The binder covers a mixed surface on a DUF4440 domain-containing protein from Burkholderiaceae: a helical patch where a phenylalanine lies among polar and charged side chains, and loops bearing proline, leucine and acidic residues.

Target: MQLNLPHVVAEVSAAFSAYERALADHDNFMINALFWQRPETVRYGVGDIQHGCDQIRAFRKTCPPVPQSRRLQRTVITTFGTDFATVSTEFISMETDQIGRQMQTWAKVGPDSQPEAGLHGGWRIVAAHVSQIDKP

Starting minibinder, 85 residues: MSEEKRLTDEDLDEILREVMELMGDKDPEFREKFEKIEEEYKNGEIDFEEFYIKSGRLAYDAGDENMEFVRAVAKIILKIKRRKR

Predicted complex (target, then binder):
Amino acid sequence: MQLNLPHVVAEVSAAFSAYERALADHDNFMINALFWQRPETVRYGVGDIQHGCDQIRAFRKTCPPVPQSRRLQRTVITTFGTDFATVSTEFISMETDQIGRQMQTWAKVGPDSQPEAGLHGGWRIVAAHVSQIDKP
Amino acid sequence: MSEEKRLTDEDLDEILREVMELMGDKDPEFREKFEKIEEEYKNGEIDFEEFYIKSGRLAYDAGDENMEFVRAVAKIILKIKRRKR
């Protein structure tokens, strides 16, 4: 299994950037489109839990926008072969002294070799975990 | 690479038929708006990914909050690619 192939890292980086732009713009269509539309998809939020794409879409309908001051730091993308990746990042904002942490599992589950593709070569979030801690 | 991903006029007609079955009468202007997006693709004004995003957003704005359009289009594309082997 080859790690961090440059073209695979570039694909995942583009998909992750599109997700982050969608968050910043409060673009629920793109947020939902970048999550795997399957019952196996899991999101653990700071204060909530979603099992399956239906619960994630329901969450997004009532979810407030992220703060405009939100900035990422220390983003790490790791790719495993051509179809699997993790993205970890920290986020900060002026609204709190806490550091947010976001870990995502991405898989290439779209239609070029998989049925749900058409967007970002089929890269989708299949699992997500978000947490916060006090600044060290 | 681009040529492998291009949809033909016949493919686009098939997509239109399936999409209109799904969207029905949700938005009386949907067919016209979707056909404009298909024309942009046919004319080379947008690539396939742009076509997929614009059409999916159109459906979402027209009431497809459960993302059924995105799933349906993906299935059609897969069928089309299998037929071209």
């Amino acid at each position: 299994m080859q790690l961090n192939l440059p073209h695979v890292v570039a694909e995942v980086s583009a998909a992750f950037s599109a997700y982050e732009r969608a968050l910043a713009d409060h673009d629920n269509f793109m947020i939902n489109a970048l999550f795997w539309q399957r019952p196996e998809t899991v999101r653990y939020g700071v204060g909530d839990i979603q099992h399956g794409c239906d619960q994630i879409r329901a969450f997004r309908k009532t979810c407030p926008p992220v703060p405009q001051s939100r900035r990422l730091q220390r983003t790490v993308i790791t790719t495993f072969g051509t179809d699997f990746a993790t993205v970890s990042t920290e986020f900060i904002s002026m609204e709190t002294d806490q550091i947010g942490r976001q870990m995502q599992t991405w898989a290439k589950v779209g239609p070029d070799s998989q049925p749900e593709a058409g967007l970002h070569g089929g890269w989708r979030i299949v699992a997500a975990h978000v947490s916060q801690i006090d600044k060290p | 690479m681009s040529e492998e991903k291009r949809l033909t006029d016949e493919d686009l007609d098939e997509i239109l038929r399936e999409v209109m079955e799904l969207m029905g009468d949700k938005d009386p202007e949907f067919r016209e708006k979707f056909e404009k997006i298909e024309e942009e693709y046919k004319n080379g004004e947008i690539d396939f990914e742009e076509f997929y995003i614009k059409s999916g957003r159109l459906a979402y704005d027209a009431g497809d909050e459960n993302m059924e359009f995105v799933r349906a289009v993906a299935k059609i594309i897969l069928k089309i690619k299998r037929r071209k082997r």

From binder helix 3, Arg57 pairs with target Asp27, and both it and Tyr60 rest against target Phe29. From helix 4, Met67 meets target Phe29, Asn32, Ala33 and Arg57. Note that each chain has an Arg57. All structures and effects here are computed, with nothing measured in a laboratory. Each variant is made from, and compared with, the best design so far, the incumbent.

## Variant 1

Predicted binding after E4K, R71L and L78Y remains comparable. On helix 4, Leu71 removes a positive charge near target Arg57 and meets target Gln37 and Pro111, while Tyr78 reaches target Gln114. Binder loop position 4 makes no lasting contact either way. The new contacts bring no evident net gain, and the starting design stays.

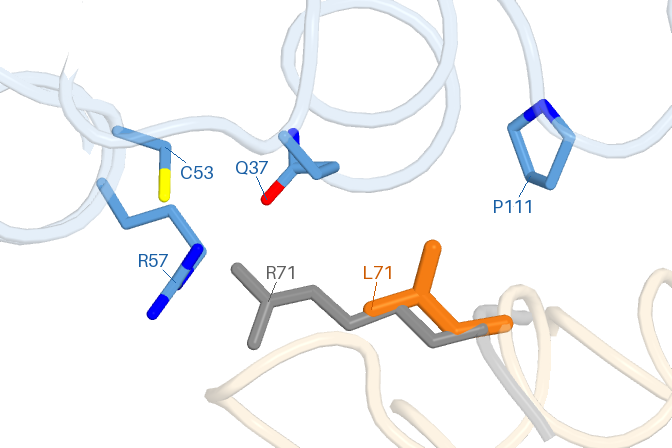
R71L beside target Gln37, Arg57 and Pro111, with the old side chain gray, the new one orange and target residues blue. Throughout, dashed lines are the polar contacts of just the one model drawn; the text goes by what most predictions agree on, which may be fewer bonds.

## Variant 2

The G56A, Y60R variant's modelled affinity is far lower than the incumbent's. No reliable binding arrangement emerges. Binder Tyr60 normally lies against target Asn28 and Phe29, so losing its ring may be costly, although alanine at 56, also near Phe29, could contribute.

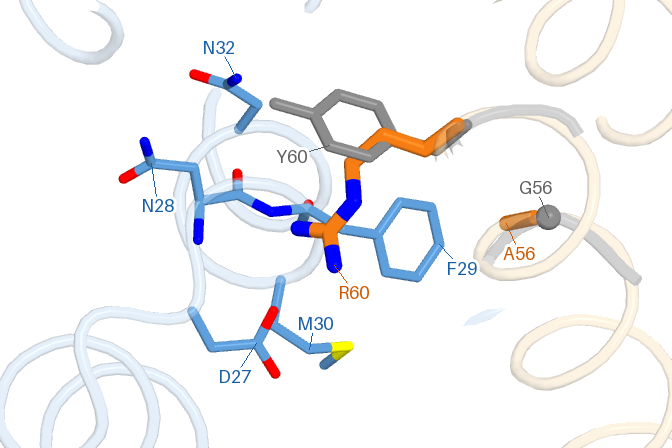
Y60R and G56A, overlaid on the earlier pose, near target Asn28 and Phe29.

## Variant 3

The thing to know about R57M, Y60W and A74I is that together they greatly weaken the predicted interaction. The binder's placement becomes uncertain. Methionine cannot replace arginine's salt bridge to target Asp27, and bulkier side chains may fit poorly at 60 and at 74, which grazes target Pro111.

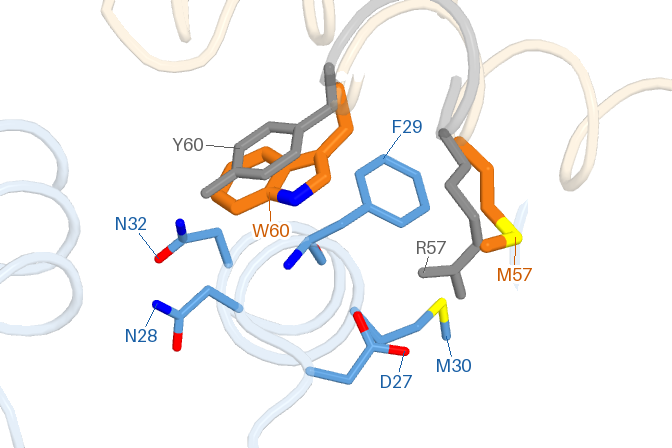
R57M and Y60W, overlaid on the earlier pose, near target Asp27, Asn28 and Phe29.

## Variant 4

After Y60I, V70M and R71V, computed binding deteriorates sharply, leaving no dependable pose. Branched isoleucine probably cannot reproduce tyrosine's broad contact with target Asn28 and Phe29. Binder position 70 also borders Phe29, so the helix 4 substitutions may share the blame.

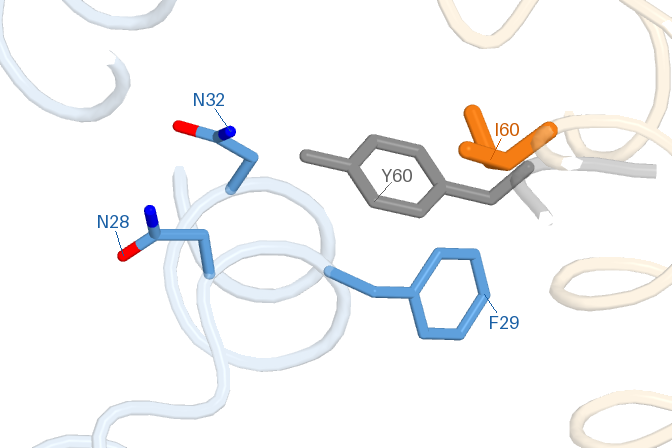
Y60I beside target Asn28, Phe29 and Asn32.

## Variant 5

With R57T, Y60S and E65Q, expected affinity is much lower. The complex cannot be modelled confidently, but the old contacts suggest why: the binder gives up the charges that pair with target Asp27 and Lys61, along with the ring against target Phe29.

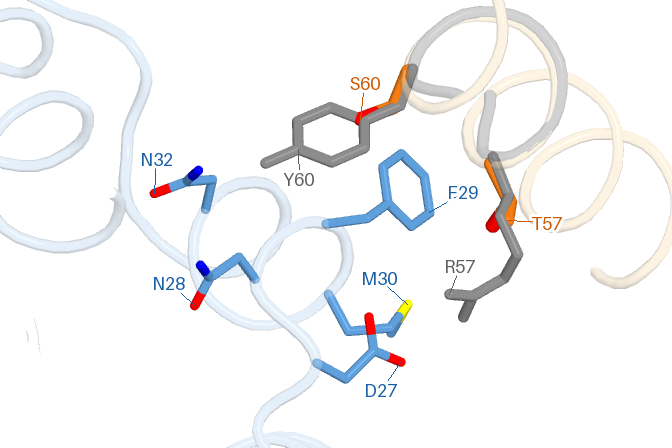
Y60S and R57T, overlaid on the earlier pose, near target Asp27, Asn28 and Phe29.

## Variant 6

The point about G56Q and E68D is that they strengthen the predicted interaction. On helix 3, Gln56 lays a side chain against target Phe29, which glycine only brushes. Binder position 68 has no stable contact before or after, making Gln56 the likelier, though unproven, cause.

The pose also shifts. Binder Tyr60 gains a hydrogen bond to target Asn32, Met67 trades target Phe29 for Gln37, and Glu49 loses its hydrogen bond to the backbone of target His120. This variant becomes the incumbent.

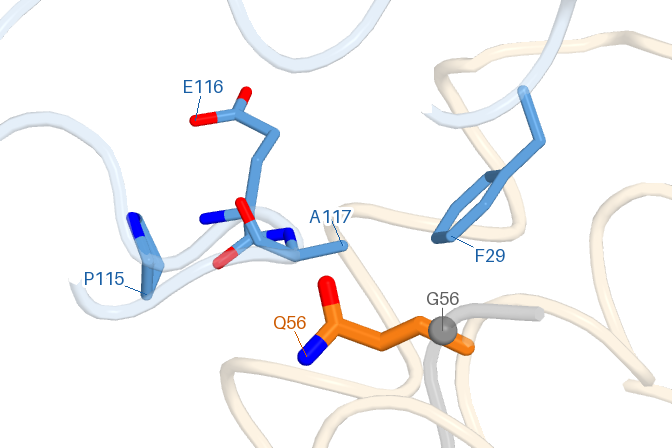
G56Q beside target Phe29, Pro115 and Glu116.

## Variant 7

Modelled binding after Y52N, R71L and L78Y improves, and all three are carried forward. The contacts do not explain why. Binder position 52 loses a hydrogen bond to the backbone of target Pro115 and most of its contact with Leu119. Leu71 meets target Gln37 as arginine does, and Tyr78 only skims the target loop. The last two also appear in variant 1, so the difference may lie in Asn52 or the shifted pose.

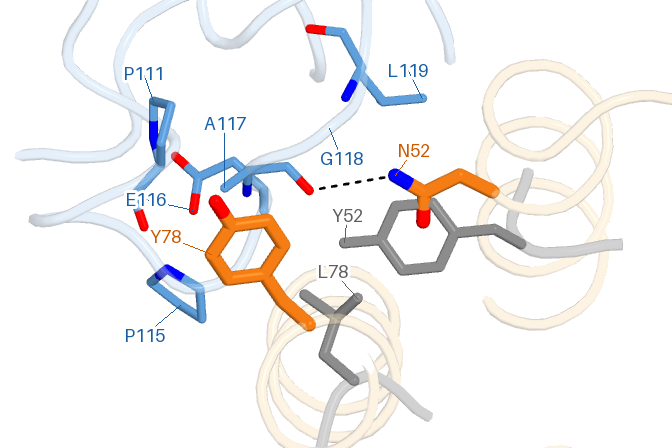
L78Y and Y52N beside target Pro111, Pro115, Gly118 and Leu119.

## Variant 8

The Y60D, L71E variant's predicted affinity falls far below the incumbent's, with no trustworthy pose. Carboxylates replace side chains lying against target Asn28, Phe29 and Gln37, plausibly sacrificing packing while adding charges that are costly to bury.

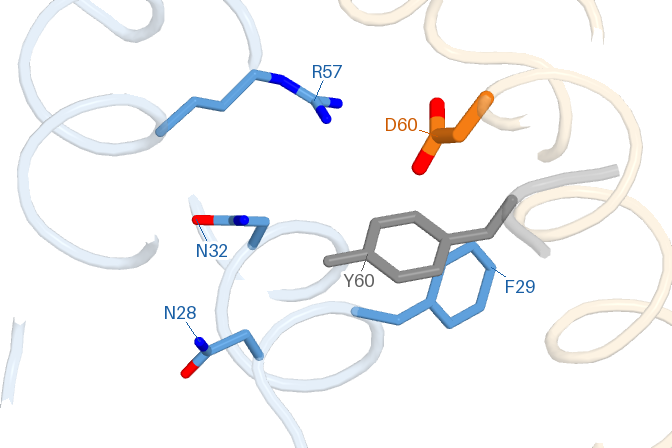
Y60D beside target Asn28, Phe29, Asn32 and Arg57.

## Variant 9

What matters about R57M, Y60S and D68Y is that they severely weaken the computed interaction. The binder finds no convincing placement. In the incumbent, binder Arg57 pairs with target Asp27, and binder Asp68 now pairs with target Arg57. Losing both charges and the ring at 60 probably removes several supports at once.

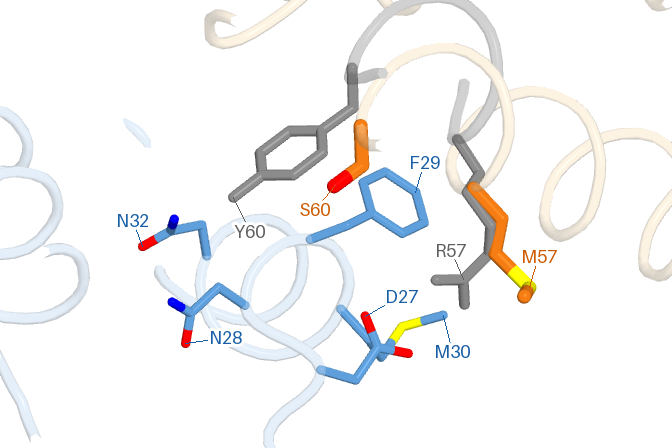
Y60S and R57M, overlaid on the earlier pose, near target Asp27, Asn28 and Phe29.

## Variant 10

Following N52D, K54R and R82K, predicted binding improves. Asp52 settles against target Leu119, and Lys82 on helix 4 forms a salt bridge to target Asp112, where arginine has no lasting partner. Position 54 stays out of steady contact. Binder Tyr78 gains packing with target Gly118, while Ile53 leaves target Leu119. The new charge pair is a plausible contributor, and all three substitutions enter the incumbent.

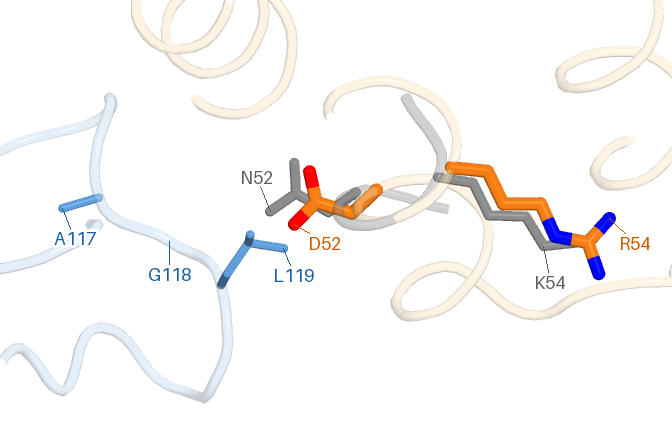
N52D and K54R with target Ala117, Gly118 and Leu119.

## Variant 11

For E49Y, M67V and K82H, modelled affinity is far lower, and the pose is unresolved. Valine probably lacks methionine's reach to target Asn32, Ala33 and Arg57, and mostly neutral histidine is a poor partner for target Asp112. Binder Glu49 has only a glancing contact with target His120 to lose.

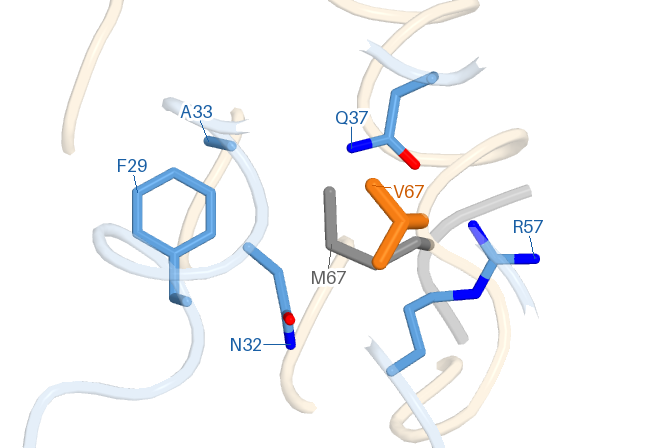
M67V beside target Asn32, Ala33 and Arg57.

## Variant 12

The thing to note about Q56I and Y60F is that they greatly weaken the predicted interaction. Both keep their target partners: Phe29 and Leu119 for Ile56, Asn28 and Phe29 for Phe60. Elsewhere, despite some new packing, binder Asp68 loses its salt bridge, Ile53 leaves target Met30 and Tyr78 loses packing with target Gly118. The glutamine amide or tyrosine hydroxyl may help position the binder.

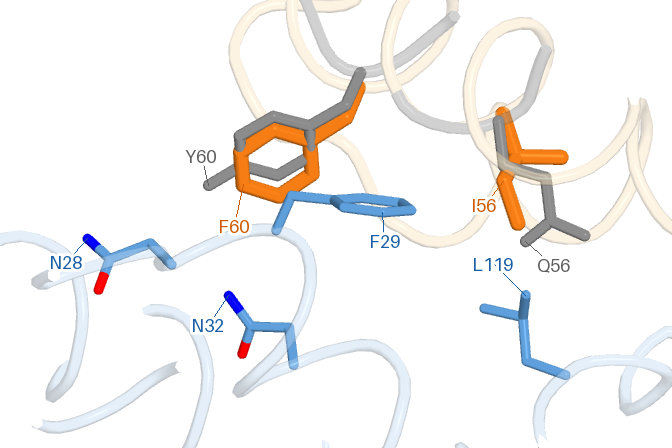
Y60F and Q56I beside target Asn28, Phe29 and Leu119.

## Variant 13

Computed binding after I53F, R57L and Y78E deteriorates steeply, and no credible pose remains. Leucine cannot pair with target Asp27, and phenylalanine may crowd target Met30. Glutamate replaces a tyrosine that now lies against target Pro111, Pro115 and Gly118 and hydrogen-bonds to that glycine's backbone.

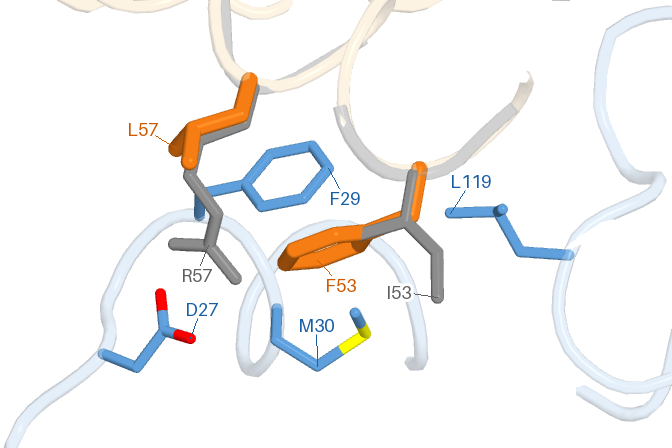
I53F and R57L, overlaid on the earlier pose, near target Asp27, Phe29 and Met30.

## Variant 14

The D52W, D68Y variant's expected affinity is much lower than the incumbent's, and its placement is uncertain. Tyrosine forfeits the salt bridge to target Arg57, while tryptophan may be too large beside target Leu119.

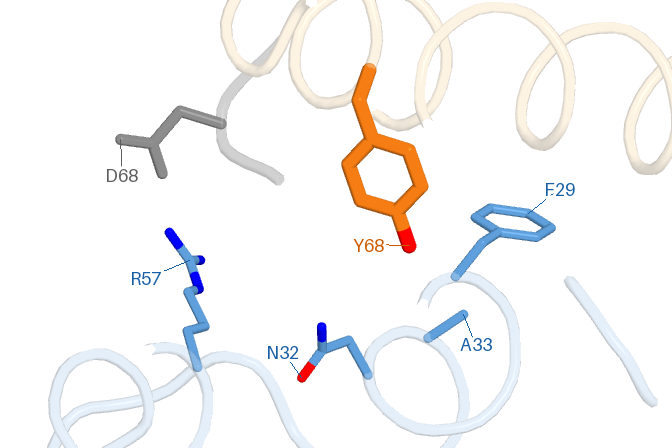
D68Y, overlaid on the earlier pose, near target Asn32, Ala33 and Arg57.

## Variant 15

The point about Q56M, R57P and A74T is that they drastically weaken the modelled interaction, leaving no reliable pose. Proline removes the charge facing target Asp27 and probably distorts helix 3. The other substitutions may disturb packing with target Phe29, Leu119 and Glu116.

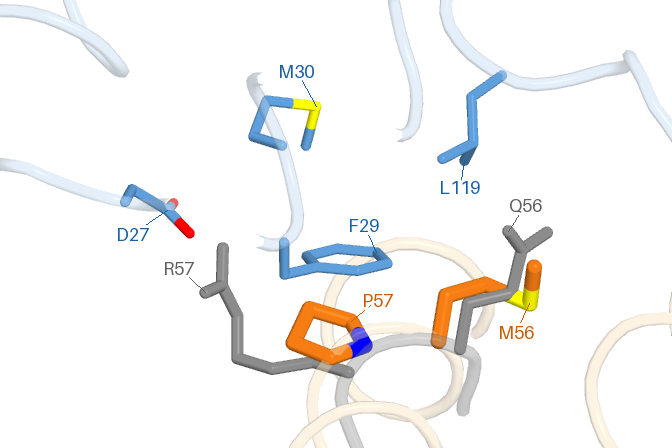
R57P and Q56M, overlaid on the earlier pose, near target Asp27, Phe29 and Leu119.

## Variant 16

After D52M, Q56F and E65Q, predicted binding deteriorates. Met52 adds contact with target Gly118, apparently at binder Tyr78's expense, and Phe56 adds target Glu116. Loop position 65 only grazes target Lys61 either way. More hydrophobic contact need not mean a better fit, and the incumbent stays.

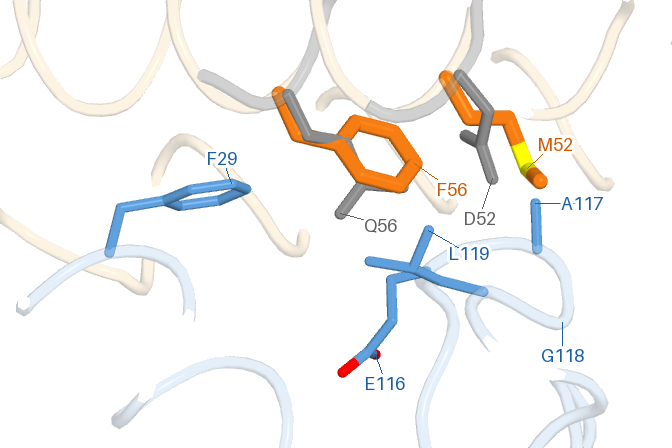
Q56F and D52M beside target Phe29, Glu116, Gly118 and Leu119.

## What the target wants

The best design is variant 10, predicted to bind far better than the start. It carries Y52D, K54R, G56Q, E68D, R71L, L78Y and R82K.

Final sequence: MSEEKRLTDEDLDEILREVMELMGDKDPEFREKFEKIEEEYKNGEIDFEEFDIRSQRLAYDAGDENMDFVLAVAKIIYKIKKRKR

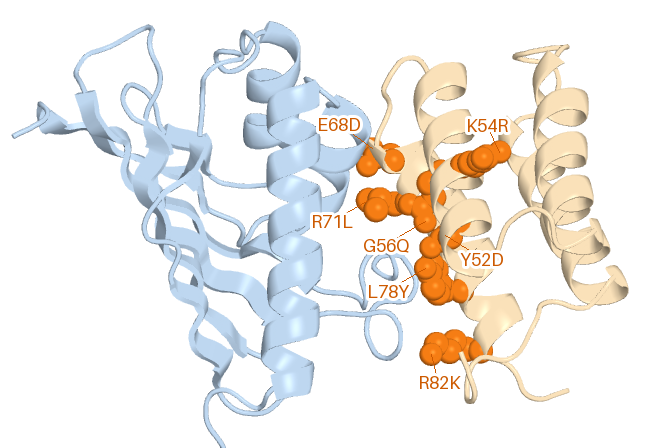
The final complex, with the target pale blue, the binder pale orange and side chains that differ from the start as orange spheres.

The predictions favor surrounding target Phe29 with binder Gln56, Arg57, Tyr60 and Val70, flanked by hydrophobic Ile53 and long, flexible Met67. They favor complementary charges: binder Arg57 for target Asp27, binder Asp68 for target Arg57, and binder Lys82 for target Asp112. Along the target's loops, the preferred binder offers small, polar Asp52, aliphatic Leu71 and aromatic Tyr78.

The predictions disfavor removing those charges, shortening binder Met67 or making positions 52 and 56 large and hydrophobic. Every variant replacing binder Arg57 or Tyr60 fares far worse, even with another aromatic at 60. Since no substitution is tested alone, these preferences are inferences, with the strongest case for keeping that arginine and tyrosine against target Phe29.